Scientist: The target is a LuxR family transcriptional regulator from an unclassified Streptomyces, possibly just one domain of it: MRREPSASTSGRLRGPLGIHDLTPRERQVLLLLGQAATNREISHSLGIAERTVKSHLTSVMGKLDVTTRTEAAIFSYVHHAALVHEEPDAAAS

The starting design is a 93-residue minibinder: SVSNLERAYNLIQQLRDRAFDKGYNISNPELWKKIKELEKLLKKGEPEKAEEYIKIAEEIIELFKKIGDKQLEKLAEMVLFFLEKAKEEAEQQ

In silico complex, binder last:
Amino acid sequence: MRREPSASTSGRLRGPLGIHDLTPRERQVLLLLGQAATNREISHSLGIAERTVKSHLTSVMGKLDVTTRTEAAIFSYVHHAALVHEEPDAAAS
Amino acid sequence: SVSNLERAYNLIQQLRDRAFDKGYNISNPELWKKIKELEKLLKKGEPEKAEEYIKIAEEIIELFKKIGDKQLEKLAEMVLFFLEKAKEEAEQQ
């Protein structure tokens, strides 16, 4: 019987995108970022504080293994379809 | 509400910073000059000049294609996207 990878490893960076590790709120923040929304605009659109937007963005960048807001925005723009449709391959578990 | 031209302006500033980080200000002076030119024009943000902005953005994209920098090519495409939206808005008024 094949042994499963550890949950901490398999849960963070499955597949080429890492999208599957994002919470629903993190996904919403990332989507708006790819449309060049500011933190204030994201805050207003989602009804959350700007400090909460910043916290989500930090978590998103860690999960996507990117180091800048610009890289996260590019990721969102390039992978928009996968983010919107909750790609079925999220079950790469 | 942030206009489409303002979104393009914010993105071209990010493109400038990433191009500088990669040393394009030295290694590709033509590309660097075009990025700075578009940034300067977008700072004024005149919707009636959207066609001029689009032409410069398309030239920047082509230069990144020749270089093979897919990341910054995509960032330049994001700039173009919002310039095209700004043009569409101006034509609807």

What is the site like?

Colleague: The target's helices contribute Leu33, Gly34, Gln35, Glu41, Thr70, Glu71, Ala73, Ile74, Tyr77 and Val78, and its loops add Ala36, Ala37, Thr38 and Thr68. The starting design cannot be placed on it reliably. All the structures and binding outcomes here are computed, and none is measured.

Scientist: Do L11F and Q14D, in the binder's first helix, weaken or strengthen binding?

Colleague: They weaken it, the model predicts. One enlarges a hydrophobic side chain and the other adds a negative charge, but neither design docks convincingly, so contacts offer no explanation. The start remains the best design so far.

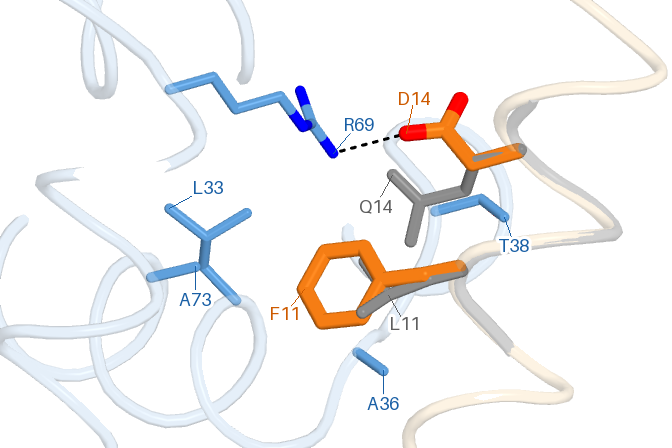
L11F and Q14D near the target's Leu33, Ala36 and Ala73, with old side chains gray, new ones orange and target residues blue. Each close-up shows one of several predicted models, with close polar atoms joined by dashes; the description keeps to bonds found in a majority of the models.

Scientist: Is a variant with R7P in the first helix and Q71N and L75R in the fourth a stronger or weaker binder?

Colleague: A weaker one, by prediction, and still without a settled position. Proline can disrupt a helix, and arginine puts a charge in place of a hydrophobic group, but neither can be singled out.

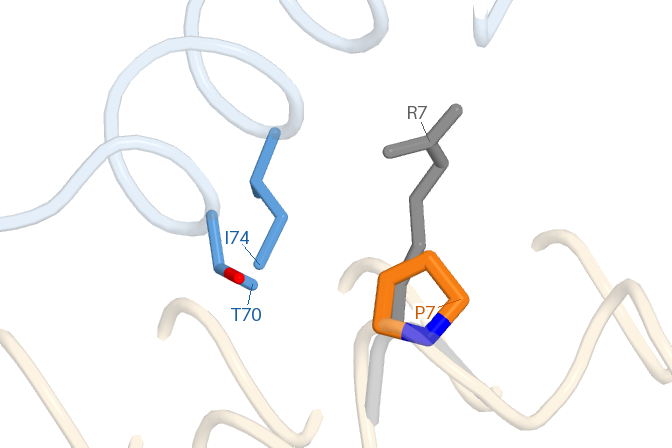
R7P with the target's Thr70 and Ile74.

Scientist: Before I order L11F with Q71R, does that pair hurt binding?

Colleague: Yes, predicted binding suffers. The added ring and positive charge yield no dependable placement, so the cause is unclear.

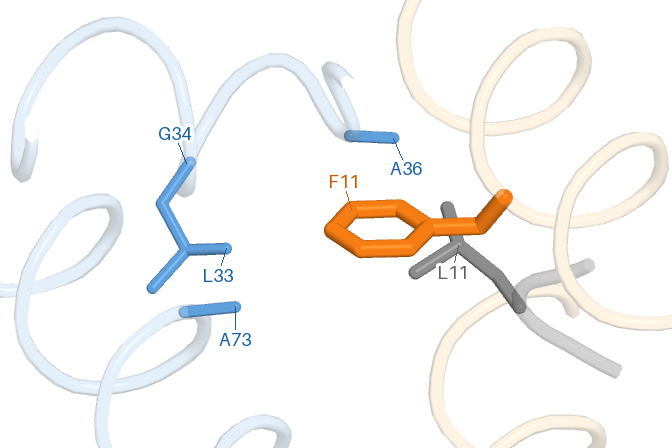
L11F with the target's Leu33, Gly34, Ala36 and Ala73.

Scientist: Do L75M and M78F, both in the fourth helix, bring about stronger binding?

Colleague: No, modelled binding weakens. Both positions stay hydrophobic while changing shape, and there is still no trustworthy interface to interpret. We keep the starting design.

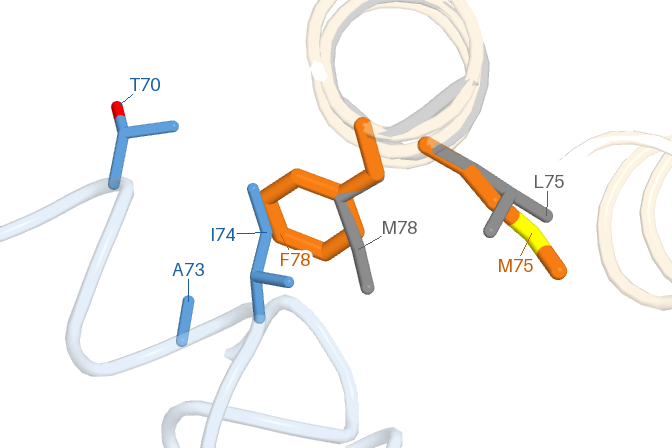
L75M and M78F with the target's Thr70, Ala73 and Ile74.

Scientist: Do N10R and Q71R weaken or strengthen binding?

Colleague: They strengthen it in the prediction, and the binder now takes up a definite position. Its Arg10 lies against the target's Ala36, hydrogen bonds to that residue's backbone and forms a salt bridge with Glu41. Its Arg71 meets the target's Glu71 in another salt bridge. Long, positive side chains plausibly suit these acidic residues, though the credit belongs to the pair. This becomes the best design so far.

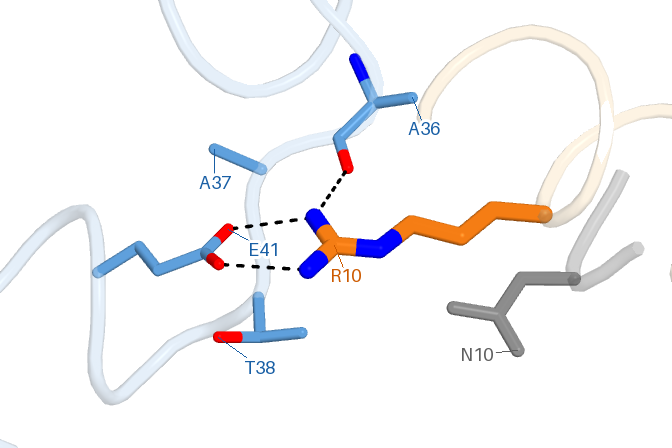
N10R with the target's Ala36, Ala37, Thr38 and Glu41.

Scientist: On that background, does L11F alone make a stronger or weaker binder?

Colleague: A much weaker one, as computed. The binder's Leu11 rests against the target's Ala36, and with phenylalanine the whole placement becomes uncertain. The larger ring seems poorly accommodated in this particular sequence.

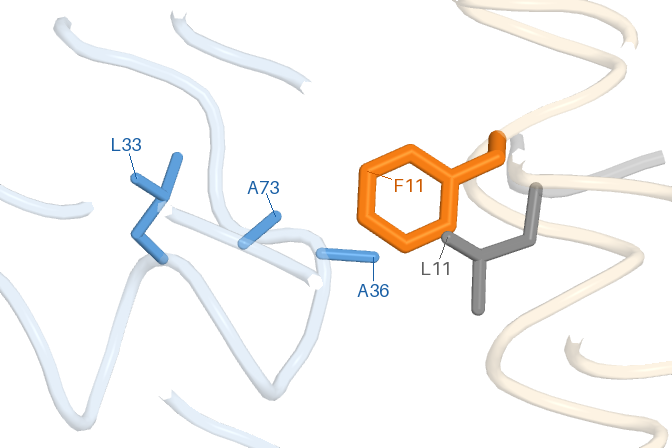
L11F with the target's Leu33, Ala36 and Ala73.

Scientist: Suppose I order L11F with K74H. Does binding suffer?

Colleague: Yes, it is predicted to suffer badly. The binder's Leu11 contact with Ala36 and its Lys74 contact with the target's Ile74 give way to no clear docking. L11F does that alone, so we learn little about histidine.

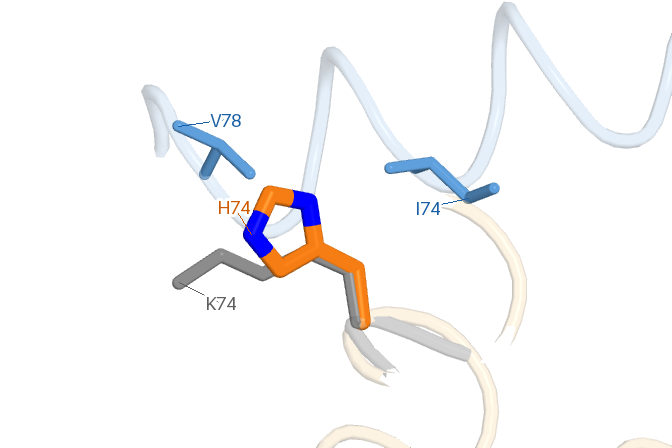
K74H with the target's Ile74 and Val78.

Scientist: Does L11F with R18E, also in the first helix, give stronger binding?

Colleague: Yes, far stronger predicted binding. Where Leu11 meets only the target's Ala36, Phe11 spreads across Gly34, Gln35, Ala36 and Ala73, whose small glycine and alanines plausibly leave room for a ring. The binder's Glu18 sits against the target's Thr70, which Arg18 only grazes. Comparison with L11F alone shows that R18E makes the difference when Phe11 is present, perhaps because a shorter, acidic side chain lets the helix settle. Both are carried forward.

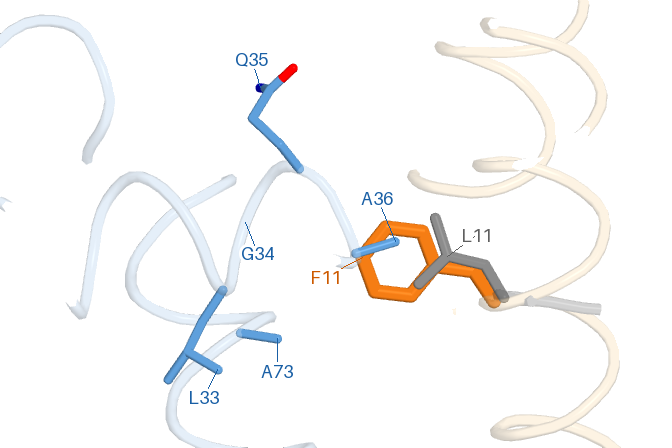
L11F with the target's Leu33, Gly34, Gln35, Ala36 and Ala73.

Scientist: Do K74G and E77Y, in the fourth helix, weaken or strengthen binding?

Colleague: They weaken it sharply in the model, leaving no reliable placement. The binder's Lys74 lies along the target's Ile74, Tyr77 and Val78, while its Glu77 just brushes Tyr77. Glycine removes that hydrocarbon stretch and may loosen the helix, but the bulky new tyrosine could also be responsible.

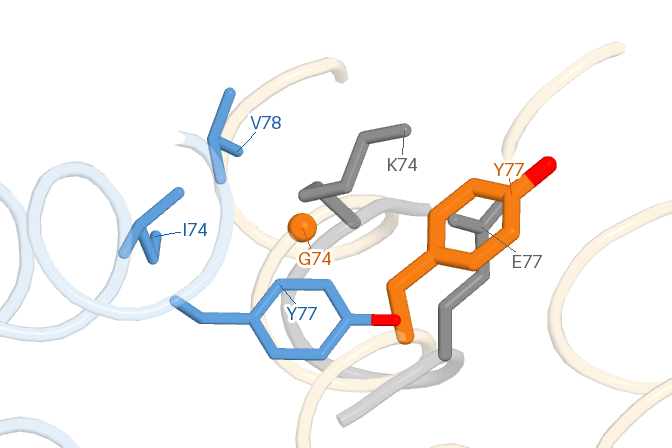
K74G and E77Y with the target's Ile74, Tyr77 and Val78.

Scientist: Which describes V2Y, E18T and R71H together, stronger or weaker?

Colleague: Neither; predicted binding is about equal. In the binder's opening loop, Val2 hardly reaches the target's Glu41, whereas Tyr2 contacts Ala36, Ala37 and Glu41 and hydrogen bonds to the backbone of Gln35 and Ala37. Meanwhile, binder positions 18 and 71 loosen their hold on the target's Thr70 and Ile74, respectively. Gains and losses may cancel, and the best design so far stays.

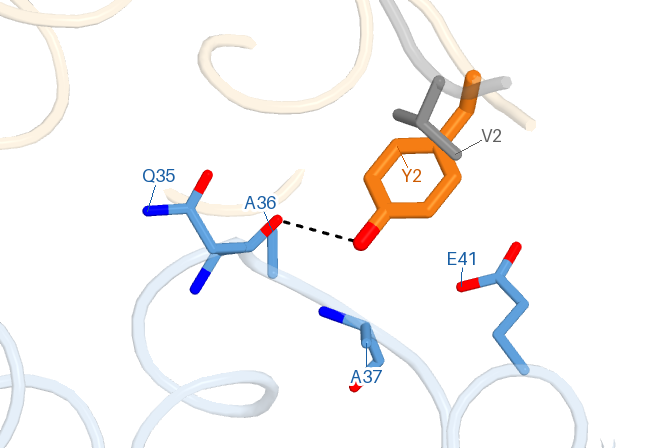
V2Y with the target's Gln35, Ala36, Ala37 and Glu41.

Scientist: Before E18N, E77Q and F82L go on the order sheet, do they hurt binding?

Colleague: Yes, severely, according to the prediction. The binder's Asn18 trades packing for a hydrogen bond with the target's Thr70, and Gln77, like Glu77, only skims the target's Tyr77. In the fourth helix, Leu82 loses the contact Phe82 makes with the target's Gln35, and Met78 comes away from the target's Ala73. A new hydrogen bond apparently cannot offset the lost packing and charges.

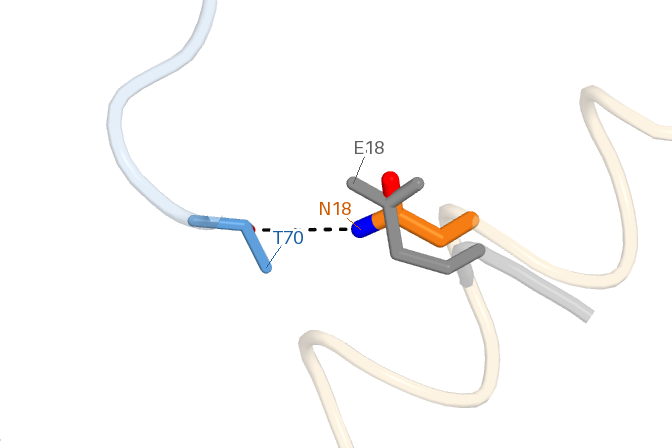
E18N with the target's Thr70.

Scientist: Do R7I and F11M bring about stronger binding?

Colleague: No, computed binding falls steeply and the docking becomes uncertain. The binder's Arg7 hydrogen bonds to the backbone of the target's Gln35 and lies against Gln35 and Ala36, a patch that Phe11 also covers. Isoleucine's side chain cannot make that bond, and methionine lacks a flat ring. Either loss could matter.

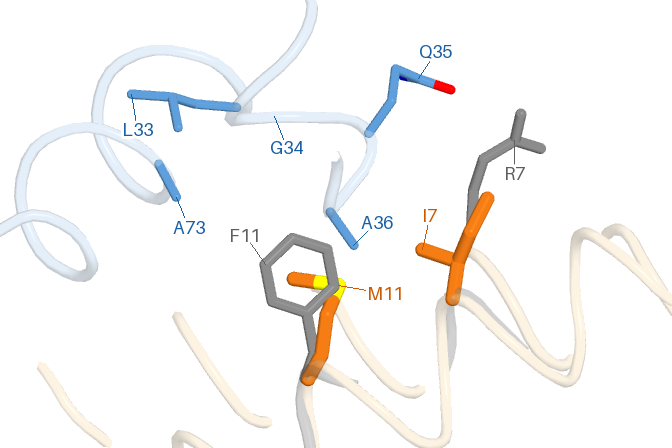
R7I and F11M with the target's Gly34, Gln35, Ala36 and Ala73.

Scientist: Does F81L, in the fourth helix, weaken or strengthen binding?

Colleague: It strengthens predicted binding. Both side chains lean on the target's Tyr77, but the neighbours shift. The binder's Glu77 now lies against Tyr77 and hydrogen bonds to it, and Arg7 gains a hydrogen bond to Gln35, although Lys74 leaves the target's Ile74 and Tyr77. The smaller leucine may allow a better fit around the tyrosine. It joins the best design so far.

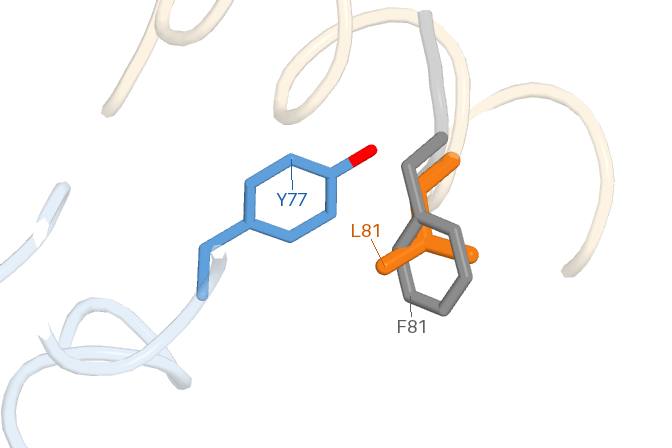
F81L with the target's Tyr77.

Scientist: Is the R71G, L81W and F82W variant a stronger or weaker binder?

Colleague: A weaker one in the model. The binder's Trp81 still meets the target's Tyr77, and Trp82 keeps the Gln35 contact while adding a hydrogen bond to the Gly34 backbone. But Gly71 gives up the salt bridge to the target's Glu71, and the newly gained hydrogen bonds from the binder's Arg7 and Glu77 disappear. The lost charge, the added bulk or both may be at fault.

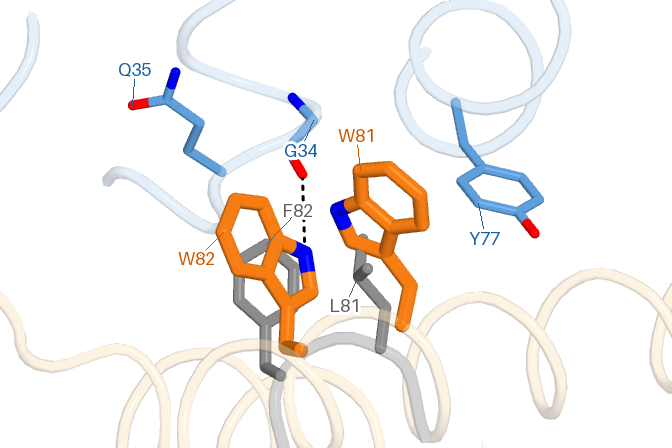
L81W and F82W with the target's Gly34, Gln35 and Tyr77.

Scientist: If I order W32Y with K66E, does binding suffer?

Colleague: No, the prediction is essentially neutral. These positions, in the binder's second and third helices, make no consistent target contact before or after, which probably explains the tolerance. Neither substitution is kept.

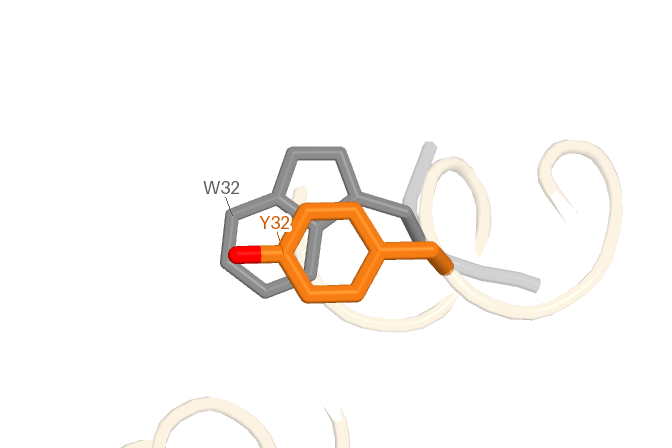
W32Y, with no target residue close enough to be drawn.

Scientist: Do E18V and F82L produce stronger binding?

Colleague: No, modelled binding is far weaker. Val18 and Leu82 lose the binder's contacts with the target's Thr70 and Gln35, respectively. The binder's Leu75 also leaves Thr70, and those same Arg7 and Glu77 hydrogen bonds go. The smaller side chains may fall short of the surface, but since F82L again comes with a substitution at 18, their effects cannot be separated.

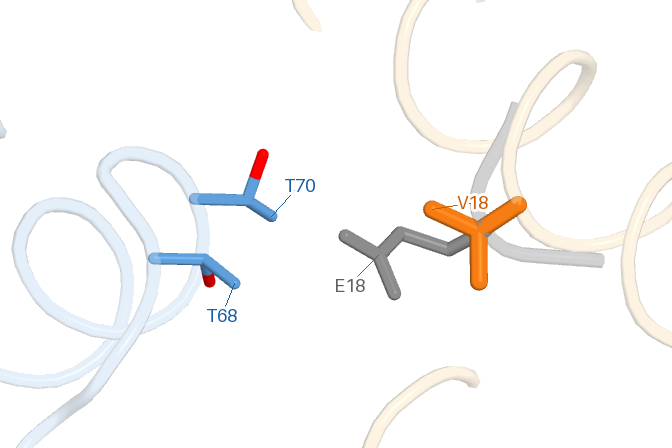
E18V with the target's Thr68 and Thr70.

Scientist: Do V2P, Q14D and K74H weaken or strengthen binding?

Colleague: They are predicted to strengthen it. The binder's Pro2 settles against the target's Glu41, which Val2 only brushes, and His74 covers the target's Tyr77 and Val78, where Lys74 reaches just Val78. Asp14 gives up Gln14's hydrogen bond to the target's Thr70, keeping only a faint contact. Better packing by the two rings may outweigh that loss, though no substitution is isolated. All three are carried forward.

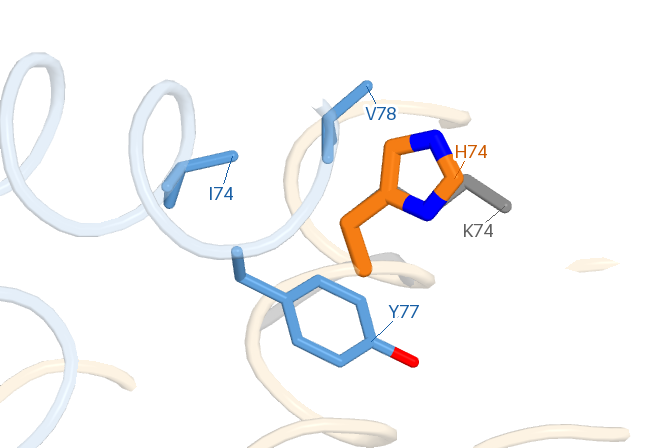
K74H with the target's Ile74, Tyr77 and Val78.

Scientist: Which better describes L75W, a stronger binder or a weaker one?

Colleague: A far weaker one, by prediction. The binder's Leu75 nestles against the target's Thr70 and Ile74, and with tryptophan no credible placement remains. As this is the only substitution, a reasonable inference is that the space suits leucine but is too tight for a double ring.

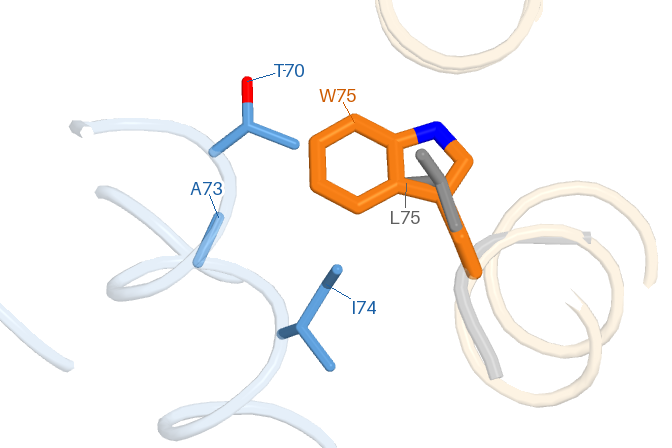
L75W with the target's Thr70, Ala73 and Ile74.

Scientist: Before I order R10K, E77D and L81F, do they hurt binding?

Colleague: Yes, predicted binding drops heavily, and the binder has no dependable position. Lysine keeps Arg10's charge but lacks the broad guanidinium group suited to engaging both the target's Ala36 backbone and Glu41. Aspartate may be too short for Glu77's hydrogen bond to the target's Tyr77, and L81F undoes a favorable substitution beside that tyrosine. The blame cannot be divided among them.

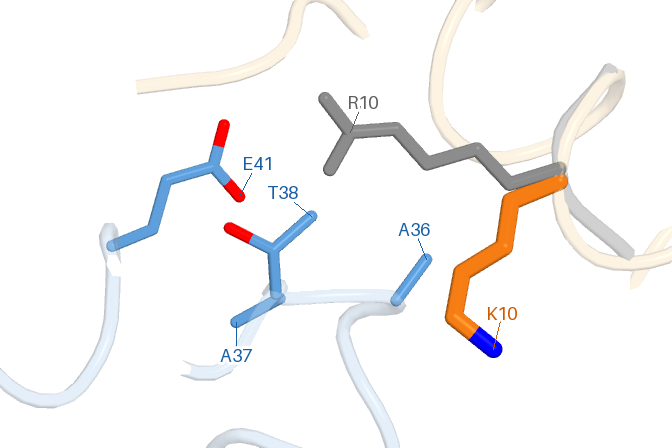
R10K with the target's Ala36, Ala37, Thr38 and Glu41.

Scientist: Which design comes out best overall?

Colleague: The one carrying V2P, N10R, L11F, Q14D, R18E, Q71R, K74H and F81L. It has a confidently modelled interface and is predicted to bind far better than the start: SPSNLERAYRFIQDLRDEAFDKGYNISNPELWKKIKELEKLLKKGEPEKAEEYIKIAEEIIELFKKIGDKRLEHLAEMVLLFLEKAKEEAEQQ

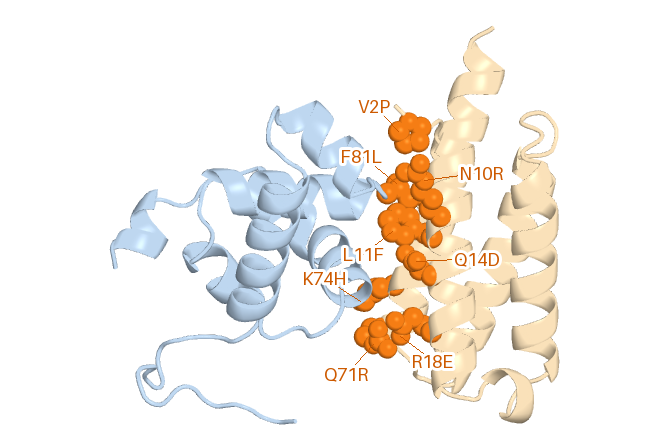
The final complex, with the target pale blue, the binder pale orange and side chains that differ from the start as orange spheres.

Scientist: So what does this target want from a binder?

Colleague: The predictions favor a binder that covers two patches. At the first, the binder's Arg7 and Arg10 donate hydrogen bonds to the backbone of the target's Gln35 and Ala36, and Arg10 pairs with Glu41, which Pro2 also contacts. Aromatic side chains lie on this surface too: Phe11 over Gly34 through Ala36, and Phe82 against Gln35. Phe11 is favored only once Arg18 is replaced, here by a glutamate that meets the target's Thr70.

At the second patch, they favor moderately sized hydrophobic side chains: the binder's Leu75 against Thr70 and Ile74, Met78 across Ala73, Ile74 and Tyr77, and Leu81 against Tyr77. The binder's His74 and Glu77 also flank that tyrosine, with Glu77 hydrogen bonding to it. Its Arg71 ends up against the target's Ile74, pairing with Glu71 in only some models.

The clearest things to avoid are tryptophan at binder position 75, Phe11 alongside Arg18, and phenylalanine in place of Leu81. The predictions also disfavor variants that shrink positions 18 and 82 together, put glycine at 71 or 74, or replace Arg7 or Arg10, though that evidence comes only from combined substitutions.